Mutating a minibinder against the immunity protein Imm1

The binder covers a surface of Imm1, an immunity protein from Actinosynnema, that is built mostly from strands, with neighbouring loops contributing. Acidic, polar and hydrophobic side chains mingle there, and the 70-residue minibinder meets them with its second and third helices.

Target sequence: MVTRLRISHQRGKPILAASVAELDAAIDLISGDSARQECPSMVEITIEEDPYGHAYIDAGIGVEQGFVHLNGPDTYRTTVGDPNAAGTVLYDCCGNGEDVPAREEVPLATVHAVLAAFLAHDGLIPDDHPDLHLSPTG

Starting binder: SRARREFLATARALKEFFERENLPQYAGLIENAEIMIELYSGDGGNDPDLFKSYQRTLKRFSQTAAVRAQ

Predicted starting complex, target first:
């Protein structure tokens, strides 16, 4: 049995990714859409076999930057780029404007790495993952 | 049910919050909150998977509200 990520992008059919190569291709596709939009896309990512389980990701996938929110049952972890960055950035989650703290934005390569870890660990990214930090806003 | 009542209370509070902000980027959030309130105020909303999906959506709206309120 192979773990598959389910990526809910726009109102269409979800994208499924069972490998890092498929995941990277999906991220590139969404980034391409973001390049054609007024603000970048934000997507929900779940484990296909456990879509209502304890962990899921809301990910921002822009052209050069993005973010990750890892929603667990008892924890809420986010990426952090510049911890001193002020203000917010607007992302589009299926037509809903979502304000994200600017300090959470990281290079898109970091988003690739965190999502690969989500796949590799079947949604159970270790507490000490270097790119994820506990956040009070969750 | 208690979960349904708490969901409705949260949805109404968030709708009111985003209406007070009065920004065009929140129009979708407000519309979706209204849809949720209508569905779960009546006899509809018996699909437990749909309810869980809406709970996740509402949590995301709460996160936006918390960021905005800072």
């Amino acid at each position: 049995m192979v773990t598959r990520l389910r990526i809910s992008h726009q109102r269409g059919k979800p994208i499924l990714a069972a490998s890092v190569a498929e995941l990277d291709a999906a991220i590139d596709l969404i980034s391409g859409d973001s390049a054609r939009q007024e603000c970048p896309s934000m997507v929900e990512i779940t484990i296909e076999e456990d879509p209502y389980g304890h962990a899921y990701i809301d990910a921002g996938i822009g052209v050069e930057q993005g973010f990750v929110h890892l929603n667990g049952p008892d924890t809420y972890r986010t990426t952090v780029g510049d911890p001193n960055a002020a203000g917010t950035v607007l992302y589009d989650c299926c037509g809903n404007g979502e304000d994200v703290p600017a300090r959470e934005e990281v290079p898109l390569a970091t988003v690739h790495a965190v999502l690969a870890a989500f796949l590799a660990h079947d949604g159970l990214i270790p507490d000490d993952h270097p790119d994820l930090h506990l956040s009070p806003t969750g | 049910s208690r979960a349904r009542r708490e969901f409705l209370a949260t949805a109404r509070a968030l709708k009111e919050f985003f209406e007070r902000e009065n920004l065009p980027q929140y129009a979708g959030l407000i519309e979706n909150a209204e849809i949720m309130i209508e569905l779960y105020s009546g006899d509809g909303g018996n699909d437990p998977d749909l309810f869980k999906s809406y709970q996740r959506t509402l949590k995301r709206f709460s996160q936006t509200a918390a960021v905005r309120a800072q």

All structures and binding outcomes here are computed, and none has been measured. Each step makes a mutation in the template, the best binder so far, and is compared with it.

Is the predicted effect of Gln63→Glu on affinity positive, negative or null?

Prediction: Negative. Gln63, on the binder's third helix, hydrogen bonds to target Asn71 and rests against target Tyr76. Glutamate is similar in shape but swaps a hydrogen bond donor for a negative charge, which may not suit this site. The variant cannot be placed reliably on Imm1.

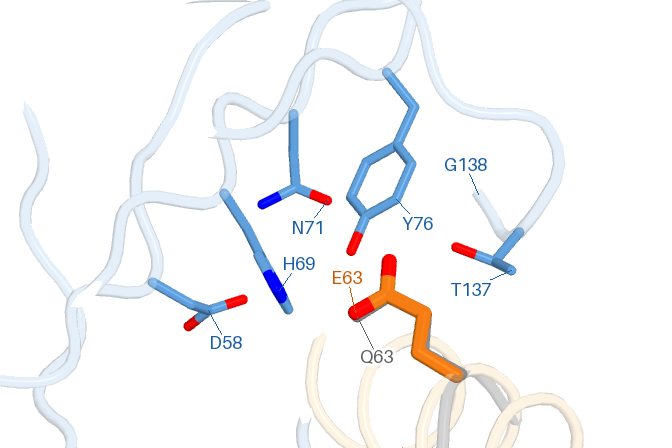
Gln63→Glu laid onto the template's pose near target Asn71 and Tyr76, with the old side chain gray, the new one orange and target residues blue. Dashes in these pictures mark polar contacts in a single prediction; the discussion ignores those that don't recur across predictions.

In what direction, if any, does Asn32→Asp move modelled binding?

Prediction: Upward. Asn32, on the binder's second helix, hydrogen bonds to target Asn96. Aspartate keeps that bond and adds a salt bridge to target Arg11, which probably outweighs the loss of contact between binder Phe61 and target Asn96. Asp32 enters the template.

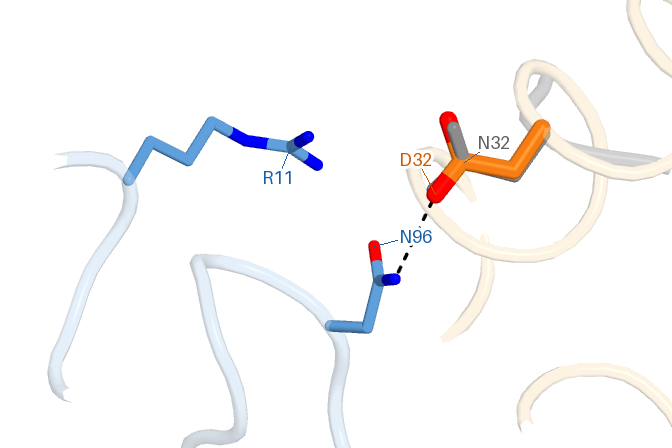
Asn32→Asp beside target Arg11 and Asn96.

With Arg56→Ala, is the binder expected to hold the target more firmly?

Prediction: No, far less firmly. From the binder's third helix, Arg56 hydrogen bonds to the backbone of target Pro51 and lies against target Tyr52 and Tyr56. Alanine is presumably too short to replace those contacts, and no dependable complex emerges.

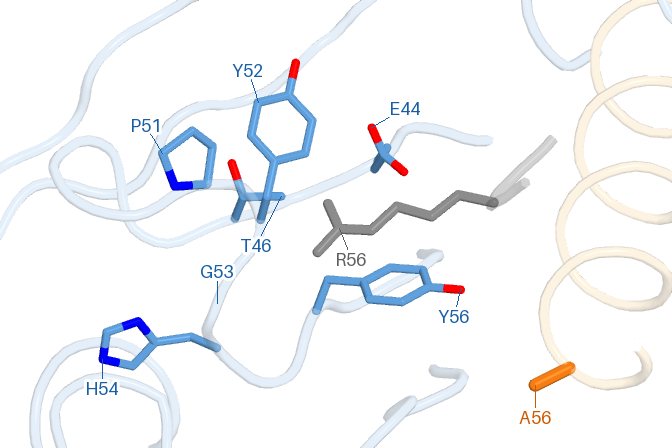
Arg56→Ala overlaid on the template near target Pro51, Tyr52 and Tyr56.

Does Arg68→Tyr have a positive, negative or null effect on computed affinity?

Prediction: Strongly negative. Arg68, near the binder's end, only grazes target Asp99, yet tyrosine leaves the binding arrangement uncertain. Attraction to the acidic surface may be lost, but so slight a contact does not explain the size of the drop.

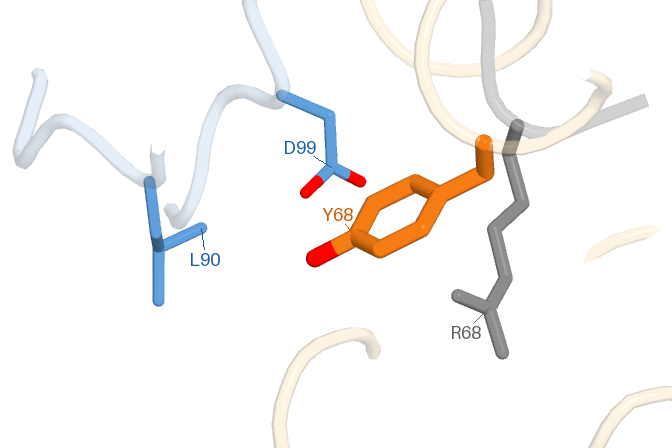
Arg68→Tyr overlaid on the template near target Leu90 and Asp99.

Which way, if either, does Thr64→Leu shift predicted binding?

Prediction: Sharply downward. Thr64, on the binder's third helix, hydrogen bonds to target Glu98 and sits against target Asp99. Leucine gives no trustworthy placement, plausibly because it brings a larger, oily group with no hydroxyl to these acidic residues.

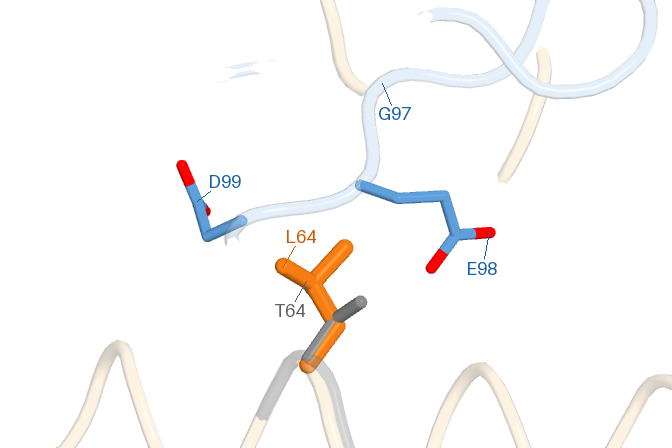
Thr64→Leu overlaid on the template near target Glu98 and Asp99.

Would Arg68→Asn give the binder a firmer modelled grip?

Prediction: No, a much weaker one. Binder Arg68 merely brushes target Asp99, but with asparagine the binder's position is again in doubt. Since an aromatic and a small polar replacement both fare badly, the positive charge may matter more than direct contact.

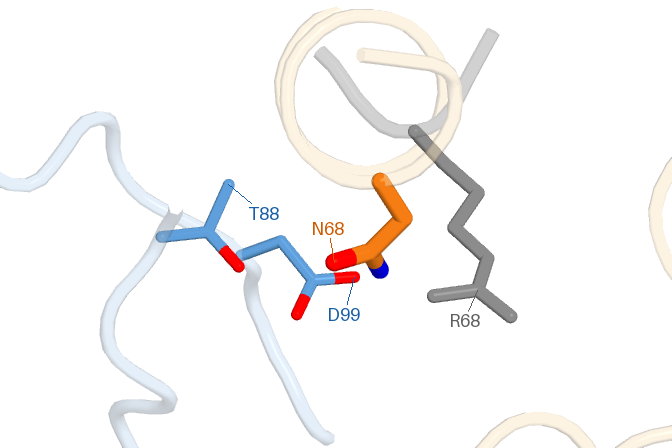
Arg68→Asn overlaid on the template near target Thr88 and Asp99.

Is Gln63→Arg positive, negative or neutral for predicted affinity?

Prediction: Positive. In the current template, Gln63 touches only target Tyr76. Arginine keeps that contact and restores the hydrogen bond to target Asn71. Its reach and positively charged, hydrogen-donating tip likely suit a site where glutamate does poorly. Arg63 is carried forward.

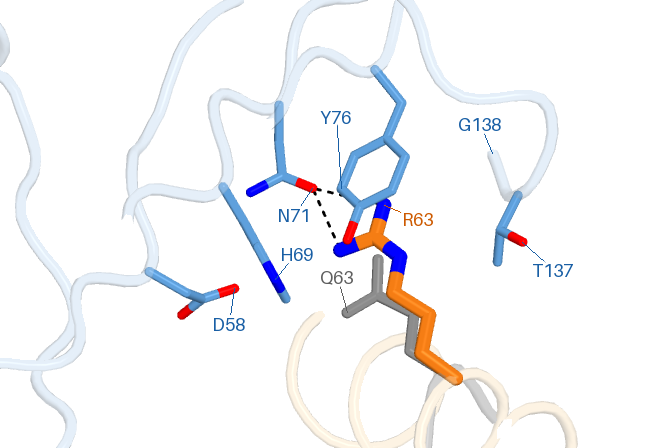
Gln63→Arg among target Asp58, His69, Asn71 and Tyr76.

In what direction, if any, does Arg60→Gln move computed binding?

Prediction: Far downward. Arg60, on the binder's third helix, nestles against target Met42, Cys93 and Glu98 and forms a salt bridge with that glutamate. Shorter, neutral glutamine cannot supply the bridge, a likely reason that no convincing complex appears.

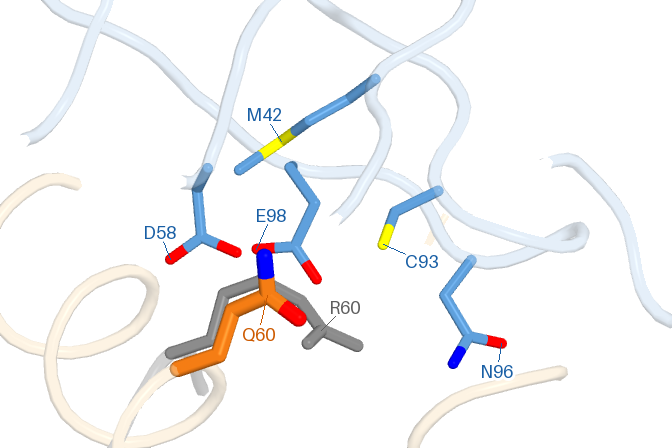
Arg60→Gln beside target Met42, Cys93 and Glu98.

Is a binder carrying Asp32→Leu expected to hold on more tightly?

Prediction: No, much less tightly. Leucine can make neither binder Asp32's salt bridge to target Arg11 nor its side-chain hydrogen bond to target Asn96. The variant's placement is unreliable, suggesting that this polar spot does not welcome a hydrophobic group.

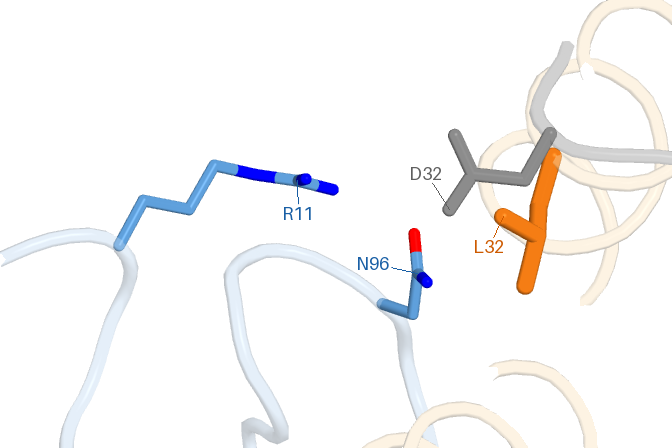
Asp32→Leu overlaid on the template near target Arg11 and Asn96.

Is the modelled effect of Asp49→Asn on affinity positive, negative or null?

Prediction: Strongly negative. Asp49, on the binder's third helix, leans on target Tyr52. Asparagine keeps the size and removes the charge, yet the bound arrangement becomes unclear. With no salt bridge to the target at stake, the contacts do not explain this.

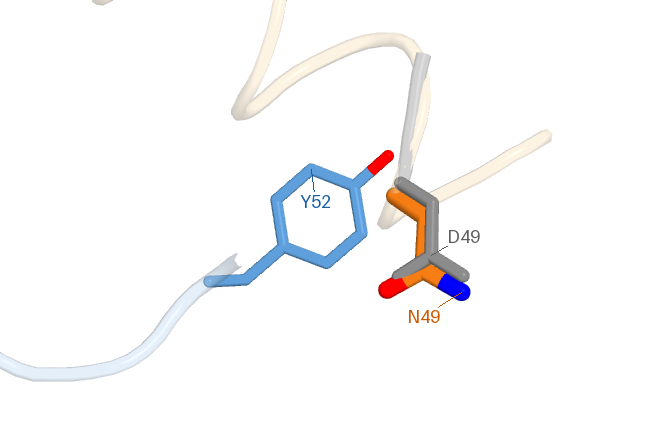
Asp49→Asn overlaid on the template near target Tyr52.

Where, if anywhere, does Gln25→Phe take predicted binding?

Prediction: Steeply downward. Gln25, on the binder's second helix, touches target Leu90, and its backbone hydrogen bonds to that of target Gly97. Phenylalanine might seem a natural partner for leucine, but it yields no credible placement. Its rigid ring may hinder the backbones' close approach.

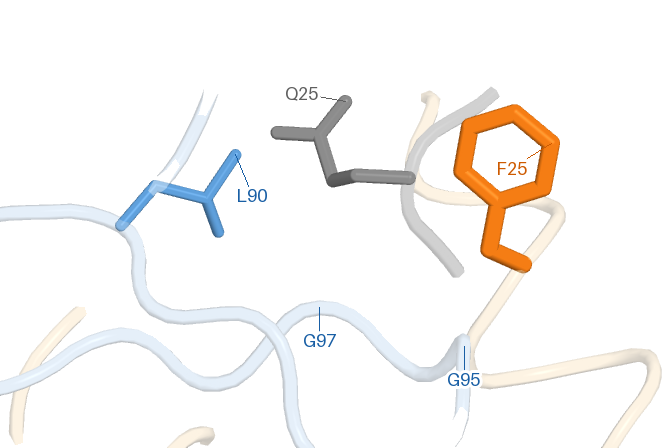
Gln25→Phe overlaid on the template near target Leu90 and Gly97.

With Leu29→His, does the modelled binder hold Imm1 more firmly?

Prediction: Yes, far more firmly. Leu29, on the template's second helix, offers only a hydrogen bond from its backbone to target Asn96. Histidine keeps it, fits against target Asn96, Gly97 and Glu98, and hydrogen bonds to Glu98 and the backbone of Gly97. A ring that both packs and makes hydrogen bonds seems well matched to this polar strand.

Elsewhere, binder Phe61 regains contact with target Asn96, while binder Thr64 settles against target Glu98 and bonds to the backbone of target Asp99. His29 joins the template.

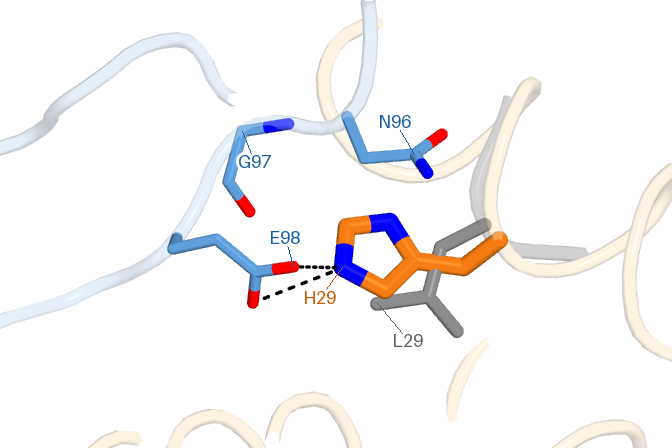
Leu29→His beside target Asn96, Gly97 and Glu98.

Does Arg56→Lys affect computed affinity positively, negatively or not at all?

Prediction: Very negatively. Binder Arg56 here bonds to the backbone of target Pro51 and rests on target Tyr56. Lysine preserves the charge but cannot be positioned with certainty. Together with the alanine result, this suggests a need for arginine's reach and broad, flat tip.

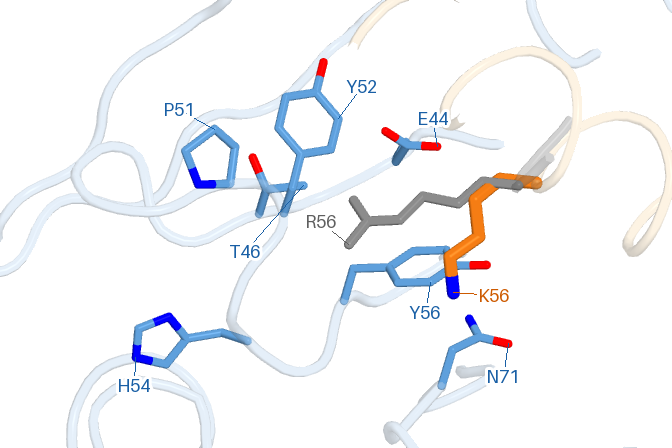
Arg56→Lys overlaid on the template near target Glu44, Pro51 and Tyr56.

Which way, if either, does Arg60→Gly move predicted binding?

Prediction: Far downward. Glycine removes the side chain that meets target Met42 and Cys93 and pairs with target Glu98, and no reliable complex remains. Its flexibility may also loosen the helix.

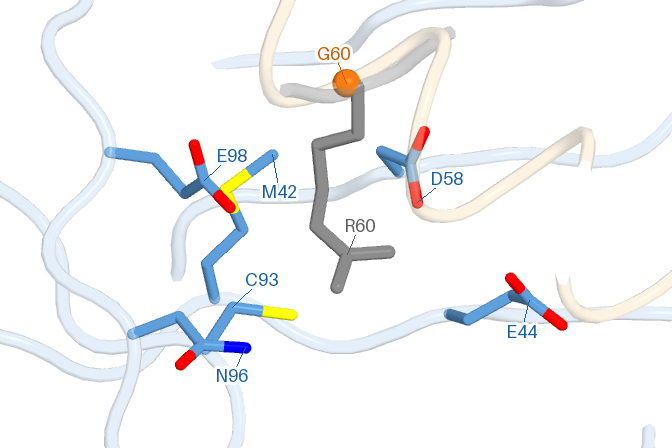
Arg60→Gly overlaid on the template near target Met42, Cys93 and Glu98.

Would Arg63→Ser be expected to tighten the binder's hold?

Prediction: No, it loosens it greatly. Binder Arg63 hydrogen bonds to target Asn71 and lies against target Tyr76, whereas the serine variant has no well-defined placement. Serine can donate a hydrogen bond but is probably too short to span the gap.

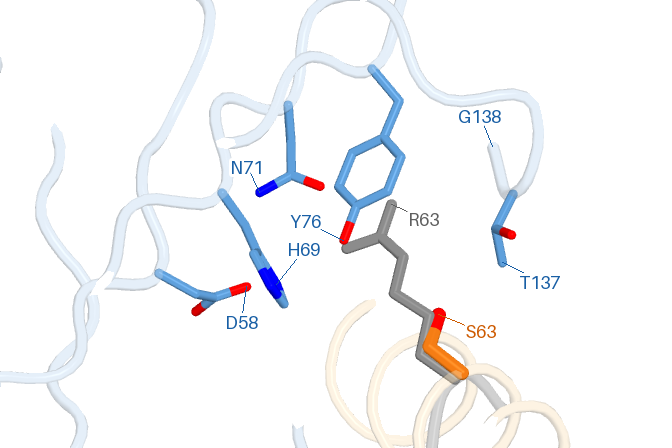
Arg63→Ser overlaid on the template near target Asn71 and Tyr76.

Is the predicted effect of Asp32→Thr on affinity positive, negative or null?

Prediction: Strongly negative. In this template Asp32 hydrogen bonds to target Asn96, which threonine hardly reaches. Losing the negative charge near target Arg11 may also matter, although this template's model lacks that salt bridge.

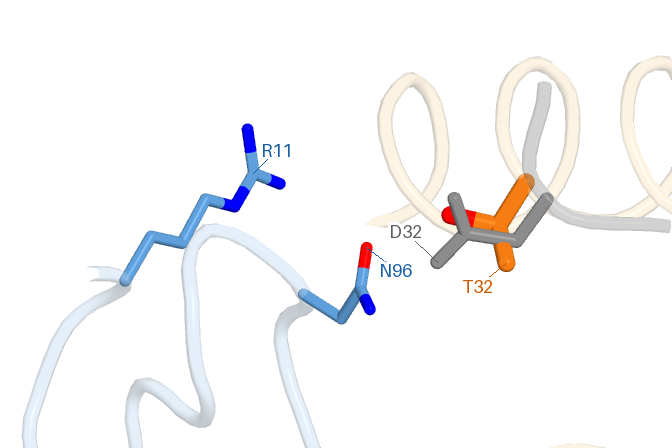
Asp32→Thr beside target Arg11 and Asn96.

In what direction, if any, does Phe61→Tyr shift modelled binding?

Prediction: Downward. Phe61, on the binder's third helix, rests against target Asn96. Tyrosine instead hydrogen bonds to it and touches target Glu98. However, binder His29 loses its backbone bond to target Asn96, and binder Thr64 its packing against target Glu98. The added hydroxyl appears to cost its neighbours more than it contributes.

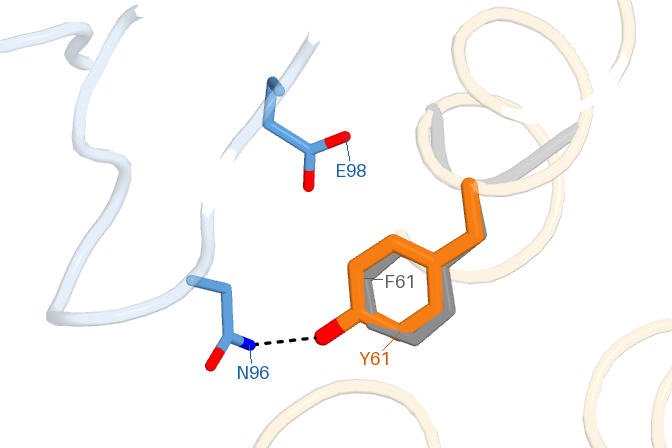
Phe61→Tyr beside target Asn96 and Glu98.

With Arg60→His, is the computed grip any firmer?

Prediction: No, it is far weaker. Histidine is shorter and mostly uncharged, so it probably cannot reproduce binder Arg60's salt bridge to target Glu98 or its fit against target Met42 and Cys93. As with glutamine and glycine, the complex is left uncertain.

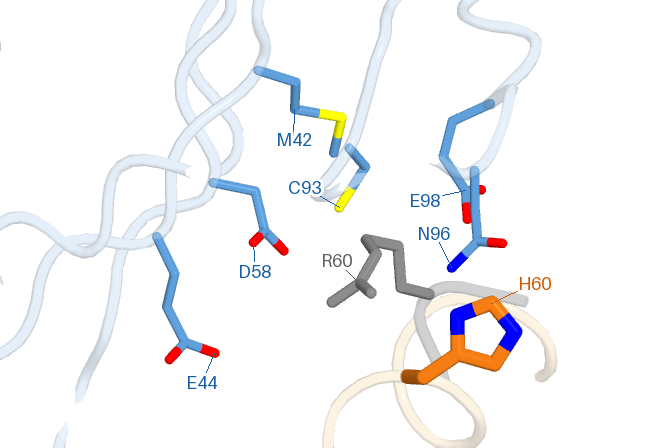
Arg60→His beside target Met42, Cys93 and Glu98.

Is Asp49→Tyr positive, negative or neutral for predicted affinity?

Prediction: Positive. Binder Asp49 touches only target Tyr52, while tyrosine covers target Pro51 too. Binder Arg56 also moves its hydrogen bond from the backbone of target Pro51 to that of Tyr52, and now meets target Glu44 in a salt bridge. Given asparagine's poor result, the gain likely comes from the ring and this rearrangement rather than from charge removal alone. Tyr49 is kept.

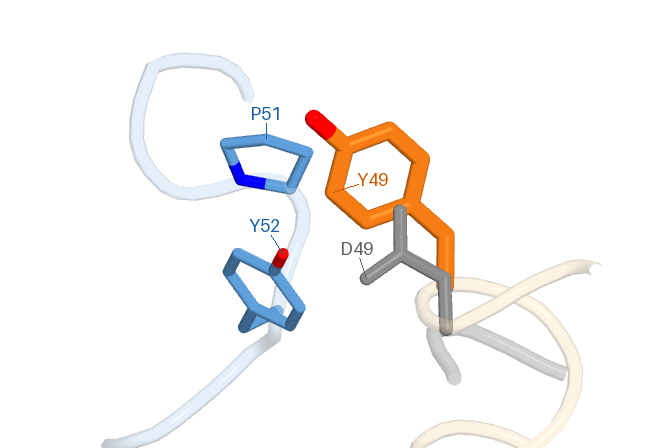
Asp49→Tyr beside target Pro51 and Tyr52.

The best design overall carries Leu29→His/Asn32→Asp/Asp49→Tyr/Gln63→Arg. It is predicted to bind far better than the starting binder, and its interface is modelled with confidence.

Final binder: SRARREFLATARALKEFFERENLPQYAGHIEDAEIMIELYSGDGGNDPYLFKSYQRTLKRFSRTAAVRAQ

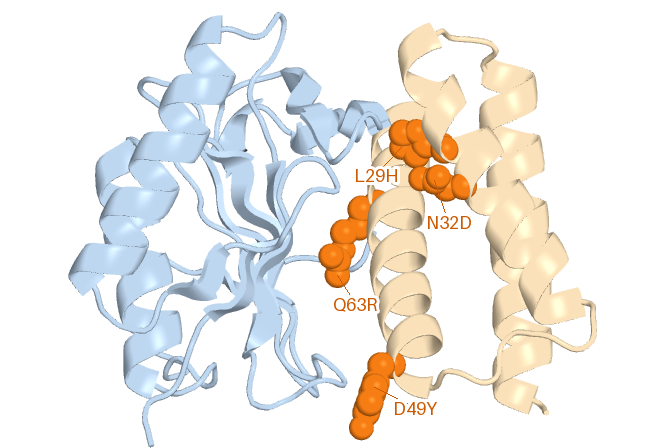
The final complex, with the target pale blue, the binder pale orange and side chains that differ from the start as orange spheres.

What, then, does Imm1 want from a binder? Along the binder's third helix, the predictions favor arginine at 56 for target Glu44, Tyr56 and the loop around Tyr52, at 60 for target Met42, Cys93 and Glu98, and at 63 for target Asn71 and Tyr76. They also favor a tyrosine ring at 49 against target Pro51 and Tyr52. On the second helix, they favor histidine at 29, packing and hydrogen bonding along target Asn96 to Glu98, and a short acidic side chain at 32, facing target Arg11 and Asn96.

The predictions also favor keeping binder Gln25, Phe61, Thr64 and Arg68. Binder Tyr26, Lys52 and Val67 contact the target too, but remain untested. The changes to avoid are replacing the interface arginines (even with lysine at 56), putting bulky hydrophobic groups at 25, 32 or 64, and using threonine at 32, asparagine at 49 or an acid at 63. A new hydrogen bond is also best avoided when, as with tyrosine at 61, it comes at the expense of neighbouring contacts.